Side-chain changes in a minibinder against a FeoA family protein

The site on this FeoA family protein, from the Terrabacteria group, posed a mixed chemical problem. Aromatic and aliphatic side chains on its helices and strands lay among charged residues, small polar ones and backbone groups. A partner for such a surface has to cover the nonpolar parts while compensating the polar groups for any water it displaces.

Target sequence: MTLDKVSKGQEVVIKNIKSKTARVYALRFGISEGSKVKCVTKINNGPIILRKNHQEIAIGNSLAKQIEVDTQK

Starting design, a 92-residue minibinder: NNSLMSQAELEAKAPELQAELEALRKELKAKDGTFDMDVEVDVAGGFIFITLNFFRNGRPIGVLLDFYQTETQAKQGAKDARLAAEYFIKNH

Computed backbone of the complex, before any changes:
Amino acid sequence: MTLDKVSKGQEVVIKNIKSKTARVYALRFGISEGSKVKCVTKINNGPIILRKNHQEIAIGNSLAKQIEVDTQK
Amino acid sequence: NNSLMSQAELEAKAPELQAELEALRKELKAKDGTFDMDVEVDVAGGFIFITLNFFRNGRPIGVLLDFYQTETQAKQGAKDARLAAEYFIKNH
Repeated sequence: MTLDKVSKGQEVVIKNIKSKTARVYALRFGISEGSKVKCVTKINNGPIILRKNHQEIAIGNSLAKQIEVDTQK
Repeated sequence: NNSLMSQAELEAKAPELQAELEALRKELKAKDGTFDMDVEVDVAGGFIFITLNFFRNGRPIGVLLDFYQTETQAKQGAKDARLAAEYFIKNH
């Protein structure tokens, strides 16, 4: 599934970021294939707020649709 | 609006988006003098990429990452930028 479809409170593992360039930008903040992140909240009609370690990272709608994730229990 | 932007369209749109986000920065700083943000807008790989870094009193409080291929996405992205900034201001 893509990151834009993740629910608040879910933990997910990043499977793939389709764009090479997007992978570079995301890597600056520790977001890469294999990263485990928690969806802190989803702003209605807005970005998705992720937490990784002690950092909150907002992902805009367009980018979130290009990030493939697997859900965790 | 939903058509993929050409390289020329991306290059023309990026400075406009930069200016729009810098105006947002100015507006938000006027409302809360402890807040600041850095605006990075790049054209690469057929996209416009946005990186916004958010600060309170010089301390990092969050980041927004996004990209756009169409004008419709860029318009939504400007809304996302404001919503993200407001979230970090409110929660930090």

All structures and shifts in binding were computed from modelled complexes, not measured. Each candidate was made from the running best, initially the starting design, and compared with it.

1. F47Y, in the binder's second strand, was predicted to leave binding about the same. Both rings lay against target S19, and the added hydroxyl found no new partner. The change was not kept.

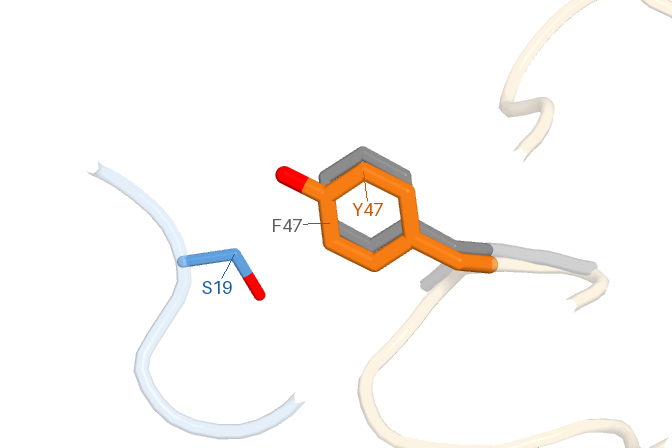
F47Y beside target S19, with the old side chain in gray, the new one in orange and the target in blue. The close-ups each come from a single predicted structure, whose polar contacts are dashed; the text follows the consensus of the predictions, so the two can differ.

2. The candidate with G62Y in the third strand and D80Q in the second helix was predicted to bind worse and was dropped. Y62 reached target I49 and hydrogen-bonded to E56, which the glycine had only grazed. Q80 kept the aspartate's contacts with target G46, P47 and the N61 backbone, and also rested against N61. Elsewhere, despite some gains, binder Q76 lost its hydrogen bond to the target N45 backbone, and binder D42 and L83 lost packing against target Y25 and P47, respectively. The added bulk may have shifted the fit, but neither change could be blamed alone.

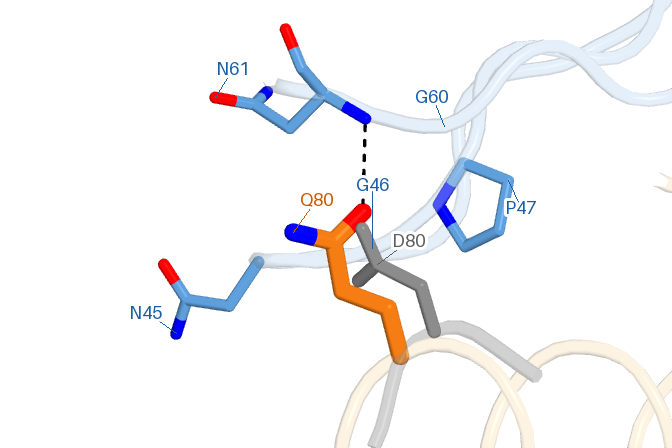
D80Q with target N45, G46, P47, G60 and N61.

3. T51R, in the second strand, was expected neither to help nor to hurt. Arginine preserved the contact with target F29 but brought a positive charge near target R28. Any repulsion was apparently small or offset, and threonine stayed.

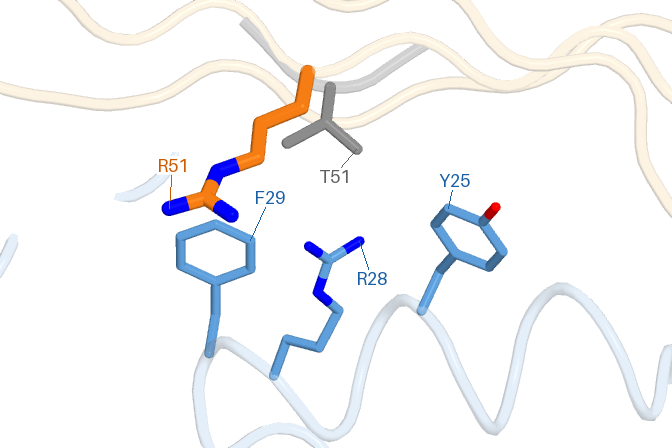
T51R with target Y25, R28 and F29.

4. With L64V in the third strand, predicted binding held steady. The shorter valine still touched target A58 but no longer reached I59. New hydrogen bonds, from binder V63 to the target E56 backbone and from binder D80 to target N61, may have compensated. The running best stood.

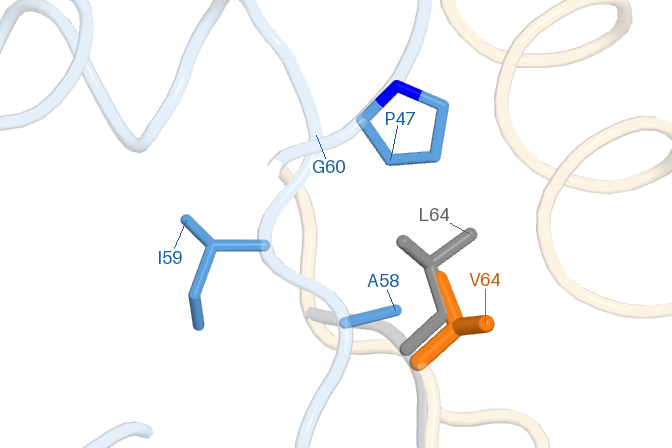
L64V with target P47, A58, I59 and G60.

5. V63S, in the same strand, made no appreciable difference to predicted binding and was set aside. Serine gave up contact with target I57 but kept F29 and the backbone hydrogen bond to A58. This suggested that the main chain mattered more here than valine's nonpolar branches.

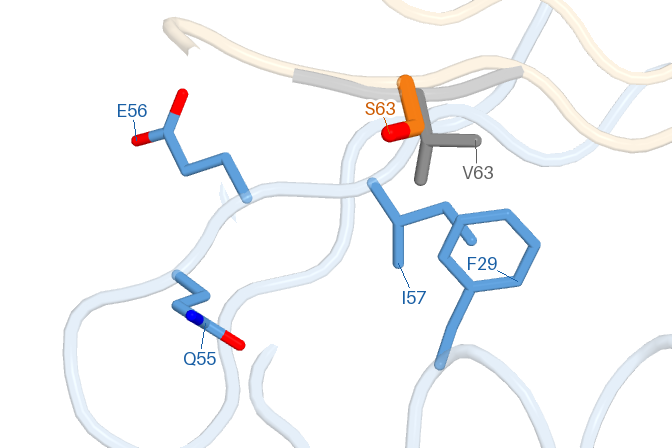
V63S with target F29, Q55, E56 and I57.

6. F49Y in the second strand, paired with V63L, was predicted to bind about as well as the running best. Y49 stayed against target T21, A22 and Y25 and added hydrogen bonds to S19 and the A22 backbone, while leucine reproduced the valine's contacts. The new bonds perhaps only repaid the cost of stripping water from the hydroxyl. Neither change was retained.

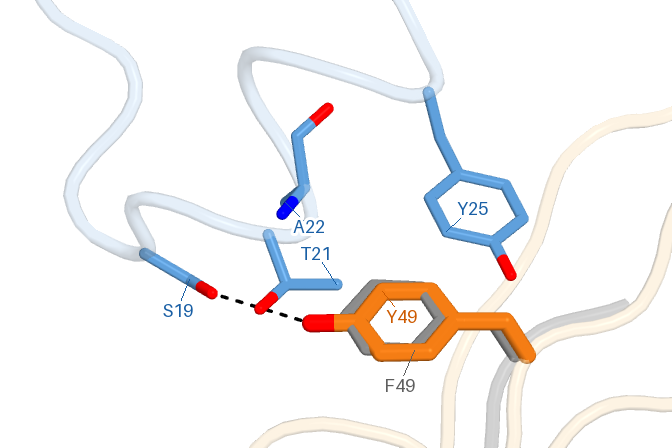
F49Y with target S19, T21, A22 and Y25.

7. F67W, in the third strand, left predicted binding level and was not adopted. Tryptophan kept the contacts with target A22, S62, L63 and Q66, reached S19 and hydrogen-bonded to the S62 backbone. Binder F47 meanwhile lost its own contact with target S19, so part of the gain was merely an exchange.

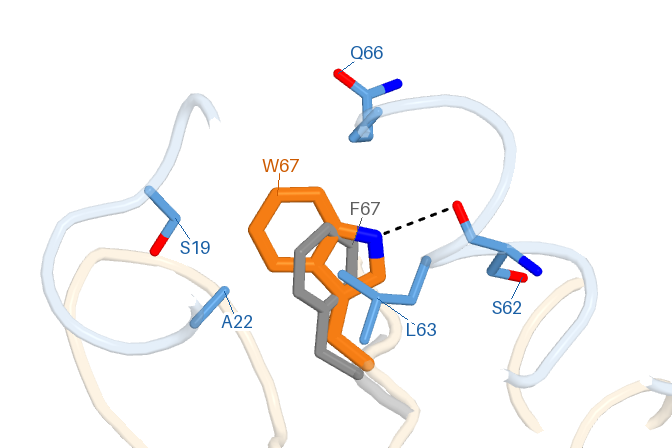
F67W with target S19, A22, S62, L63 and Q66.

8. E40Q, in the first strand, was expected to have little effect on binding. The salt bridge to target R28 gave way to a glancing contact. Ion pairs often yield little net energy because both charges are well solvated when apart, which may have applied here. Glutamate remained.

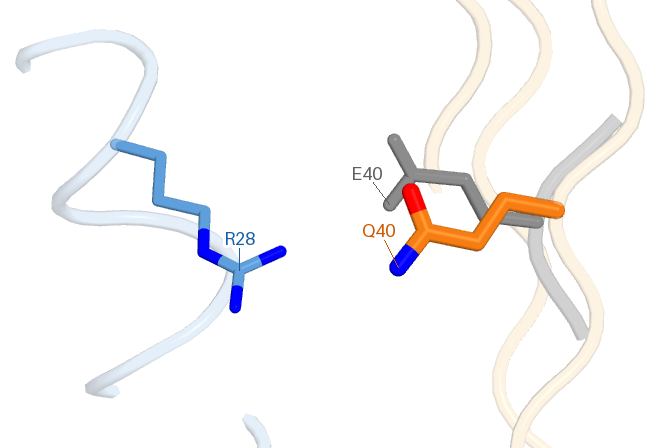
E40Q beside target R28.

9. For Q73L, in the second helix, the binding prediction was essentially unchanged. Leucine largely withdrew from target S62, while the backbone of binder F67 gained a hydrogen bond to that serine and binder D80 lost its bond to the target N61 backbone. These shifts may have balanced, and the change was not carried forward.

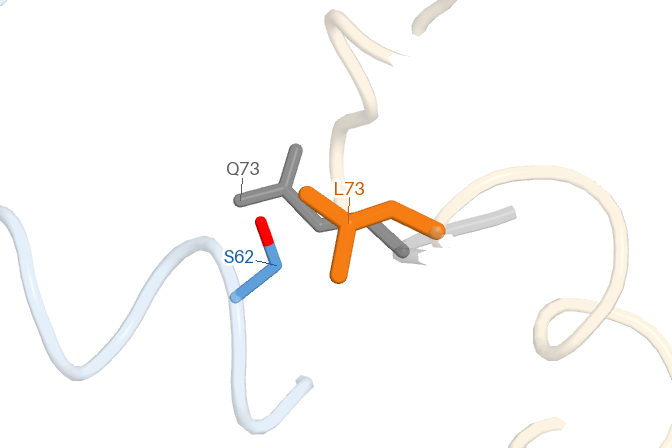
Q73L beside target S62.

10. E40D together with N53Q, in the second strand, was predicted to bind no better and no worse. The shorter aspartate lost the salt bridge to target R28, whereas the longer glutamine settled against target F29, which asparagine had scarcely reached. As with E40Q, the salt bridge appeared dispensable. The running best was unchanged.

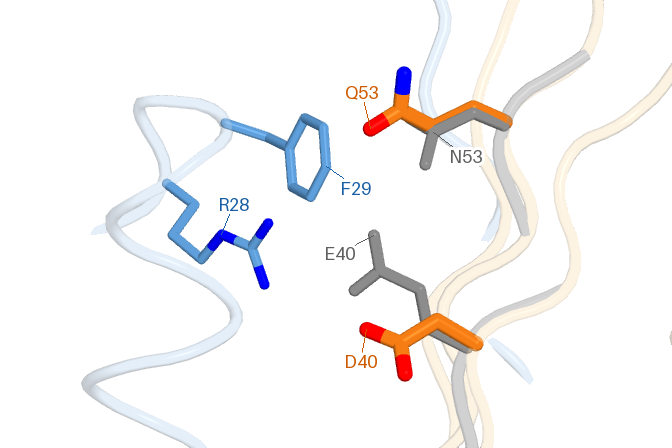
E40D and N53Q with target R28 and F29.

11. L65I, in the third strand, was predicted to be neutral. Isoleucine traded target A26 for target L63, keeping F29, I59 and the backbone hydrogen bonds to A58 and G60. Either isomer seemed able to cover this nonpolar patch, and leucine stayed.

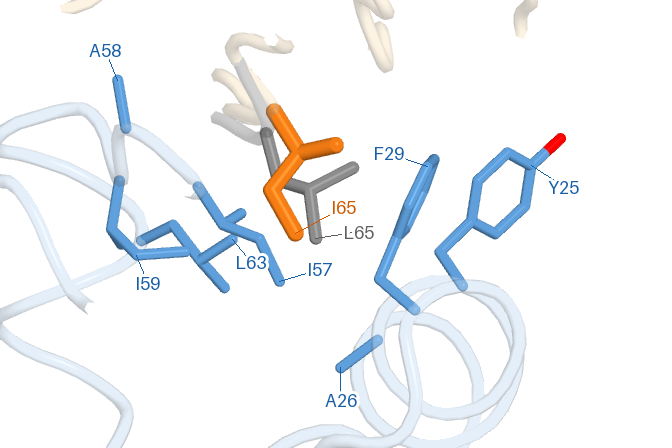
L65I with target A26, F29, A58, I59 and L63.

12. A44Q, in the first strand, did not noticeably move predicted binding. Glutamine lay against target T21, which alanine had only brushed, but the extra contact apparently added little. The change was left out.

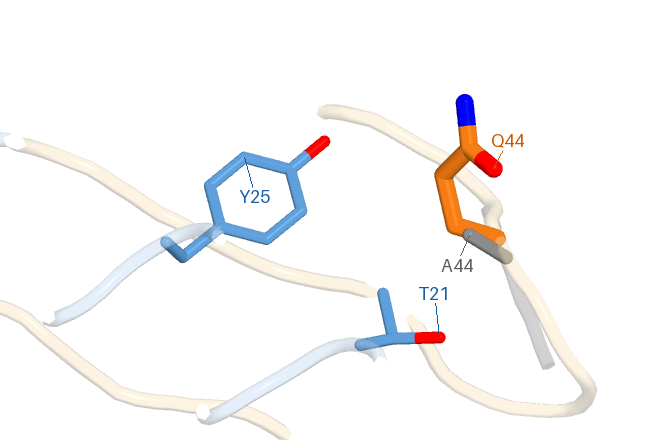
A44Q with target T21 and Y25.

13. The candidate combining V63G and L64F was predicted to bind better and became the running best. Glycine gave up contacts with target F29 and I57 but kept the backbone hydrogen bond to A58. F64 lay over target A58 and G60, where leucine had touched A58 and I59. Among other shifts, binder N53 met target F29, and binder D66 and D80 gained hydrogen bonds to the target's S62 backbone and N61, respectively. A flat ring may suit the surface left open by an alanine and a glycine, although neither change was tested alone.

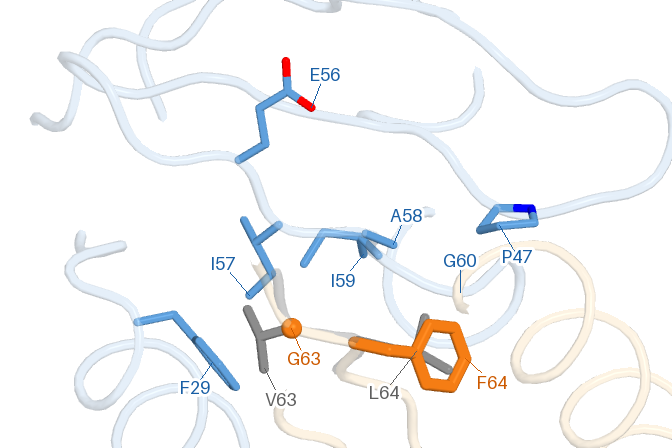
V63G and L64F with target F29, I57, A58, I59 and G60.

14. F67A was expected to help binding and was carried forward. Alanine retained only target L63, giving up the ring's contacts with A22, S62 and Q66. Binder F47 and Q73 regained contact with target S19 and S62, respectively, though the hydrogen bonds just gained by D66 and D80 disappeared. Since tryptophan had offered no advantage, a small residue here may have let its neighbours settle more comfortably.

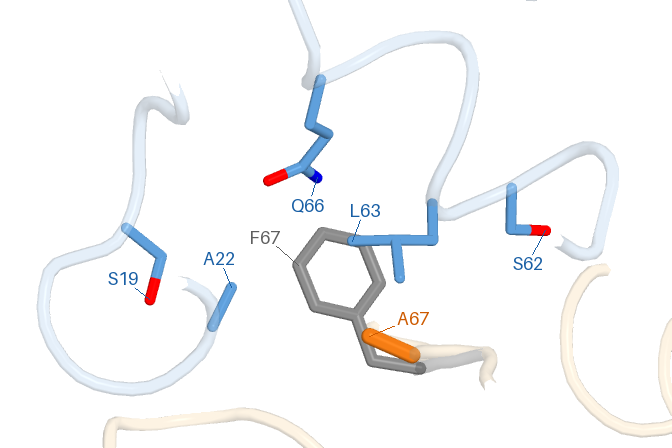
F67A with target S19, A22, S62, L63 and Q66.

15. F47N was predicted to bind much like the running best and was not kept. The ring had rested against target S19 and Q66, whereas asparagine only skimmed Q66. Taken with F47Y, this suggested that the position contributed little.

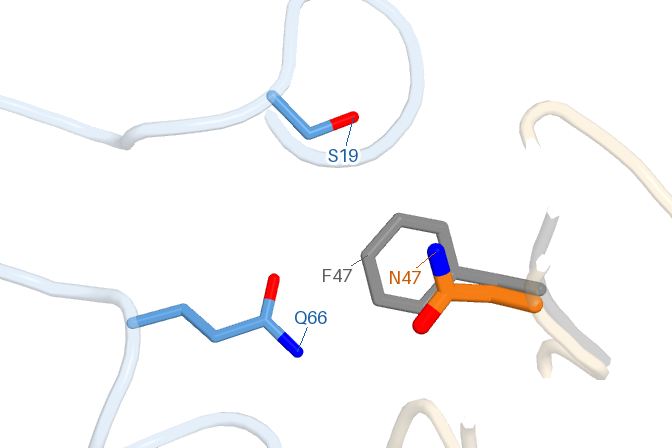
F47N with target S19 and Q66.

16. With Y68T, in the third strand, the design was predicted to bind better, and it became the running best. Tyrosine had leaned on target S62, while threonine hardly reached it. No new contact appeared, so the contacts did not explain the gain.

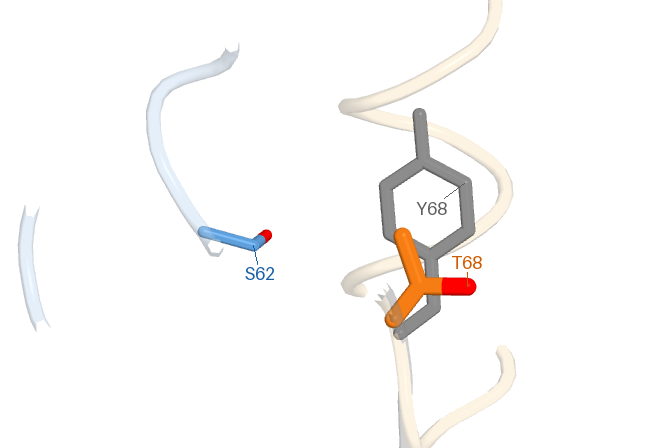
Y68T beside target S62.

17. F64M with A67G was expected to leave binding about where it was. Methionine kept target A58 but lost G60, glycine made only faint contact with target S62 and L63, and binder Q76 gained contact with target N61. An aromatic ring at binder position 64 thus seemed unnecessary, at least in this pairing. Neither change was adopted.

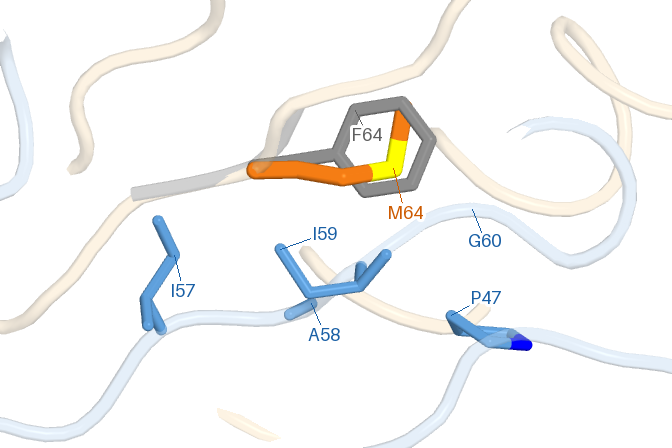
F64M with target P47, I57, A58, I59 and G60.

The best design overall was candidate 16, which carried V63G, L64F, F67A and Y68T and was predicted to bind far better than the starting design.

Final sequence: NNSLMSQAELEAKAPELQAELEALRKELKAKDGTFDMDVEVDVAGGFIFITLNFFRNGRPIGGFLDATQTETQAKQGAKDARLAAEYFIKNH

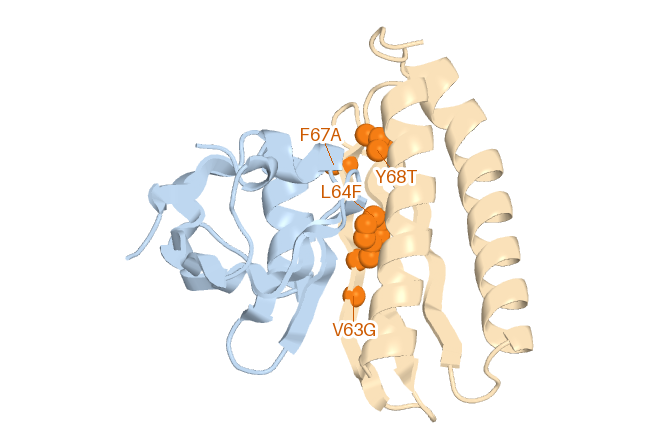
The final complex, with the target in pale blue, the binder in pale orange and the side chains that differ from the start as orange spheres.

The predictions favored a binder whose third strand paired with the target, through backbone hydrogen bonds from binder G63 and L65 to target A58 and G60. Along that strand they favored glycine at 63 together with a large nonpolar residue at 64, leucine or isoleucine at 65 against target F29, a small residue at 67, and threonine over tyrosine at 68.

On one flank, an aromatic residue at binder position 49 covered target T21, A22 and Y25. On the other, binder L83, Y87 and F88 covered the region around target I43, P47, I49 and I57. Binder D42, D66, Q76, D80 and Y87 supplied hydrogen bonds. Most of these positions were never varied, so their value was inferred from contacts alone.

The combination to avoid was G62Y with D80Q, which added bulk at both positions and removed a charge. Extra hydrogen bonds from binder positions 49 and 67 brought no predicted benefit, and losing the salt bridge to target R28 carried no evident cost. Overall, the predictions favored a well-fitted strand with nonpolar cover at its centre and compact side chains just beyond it.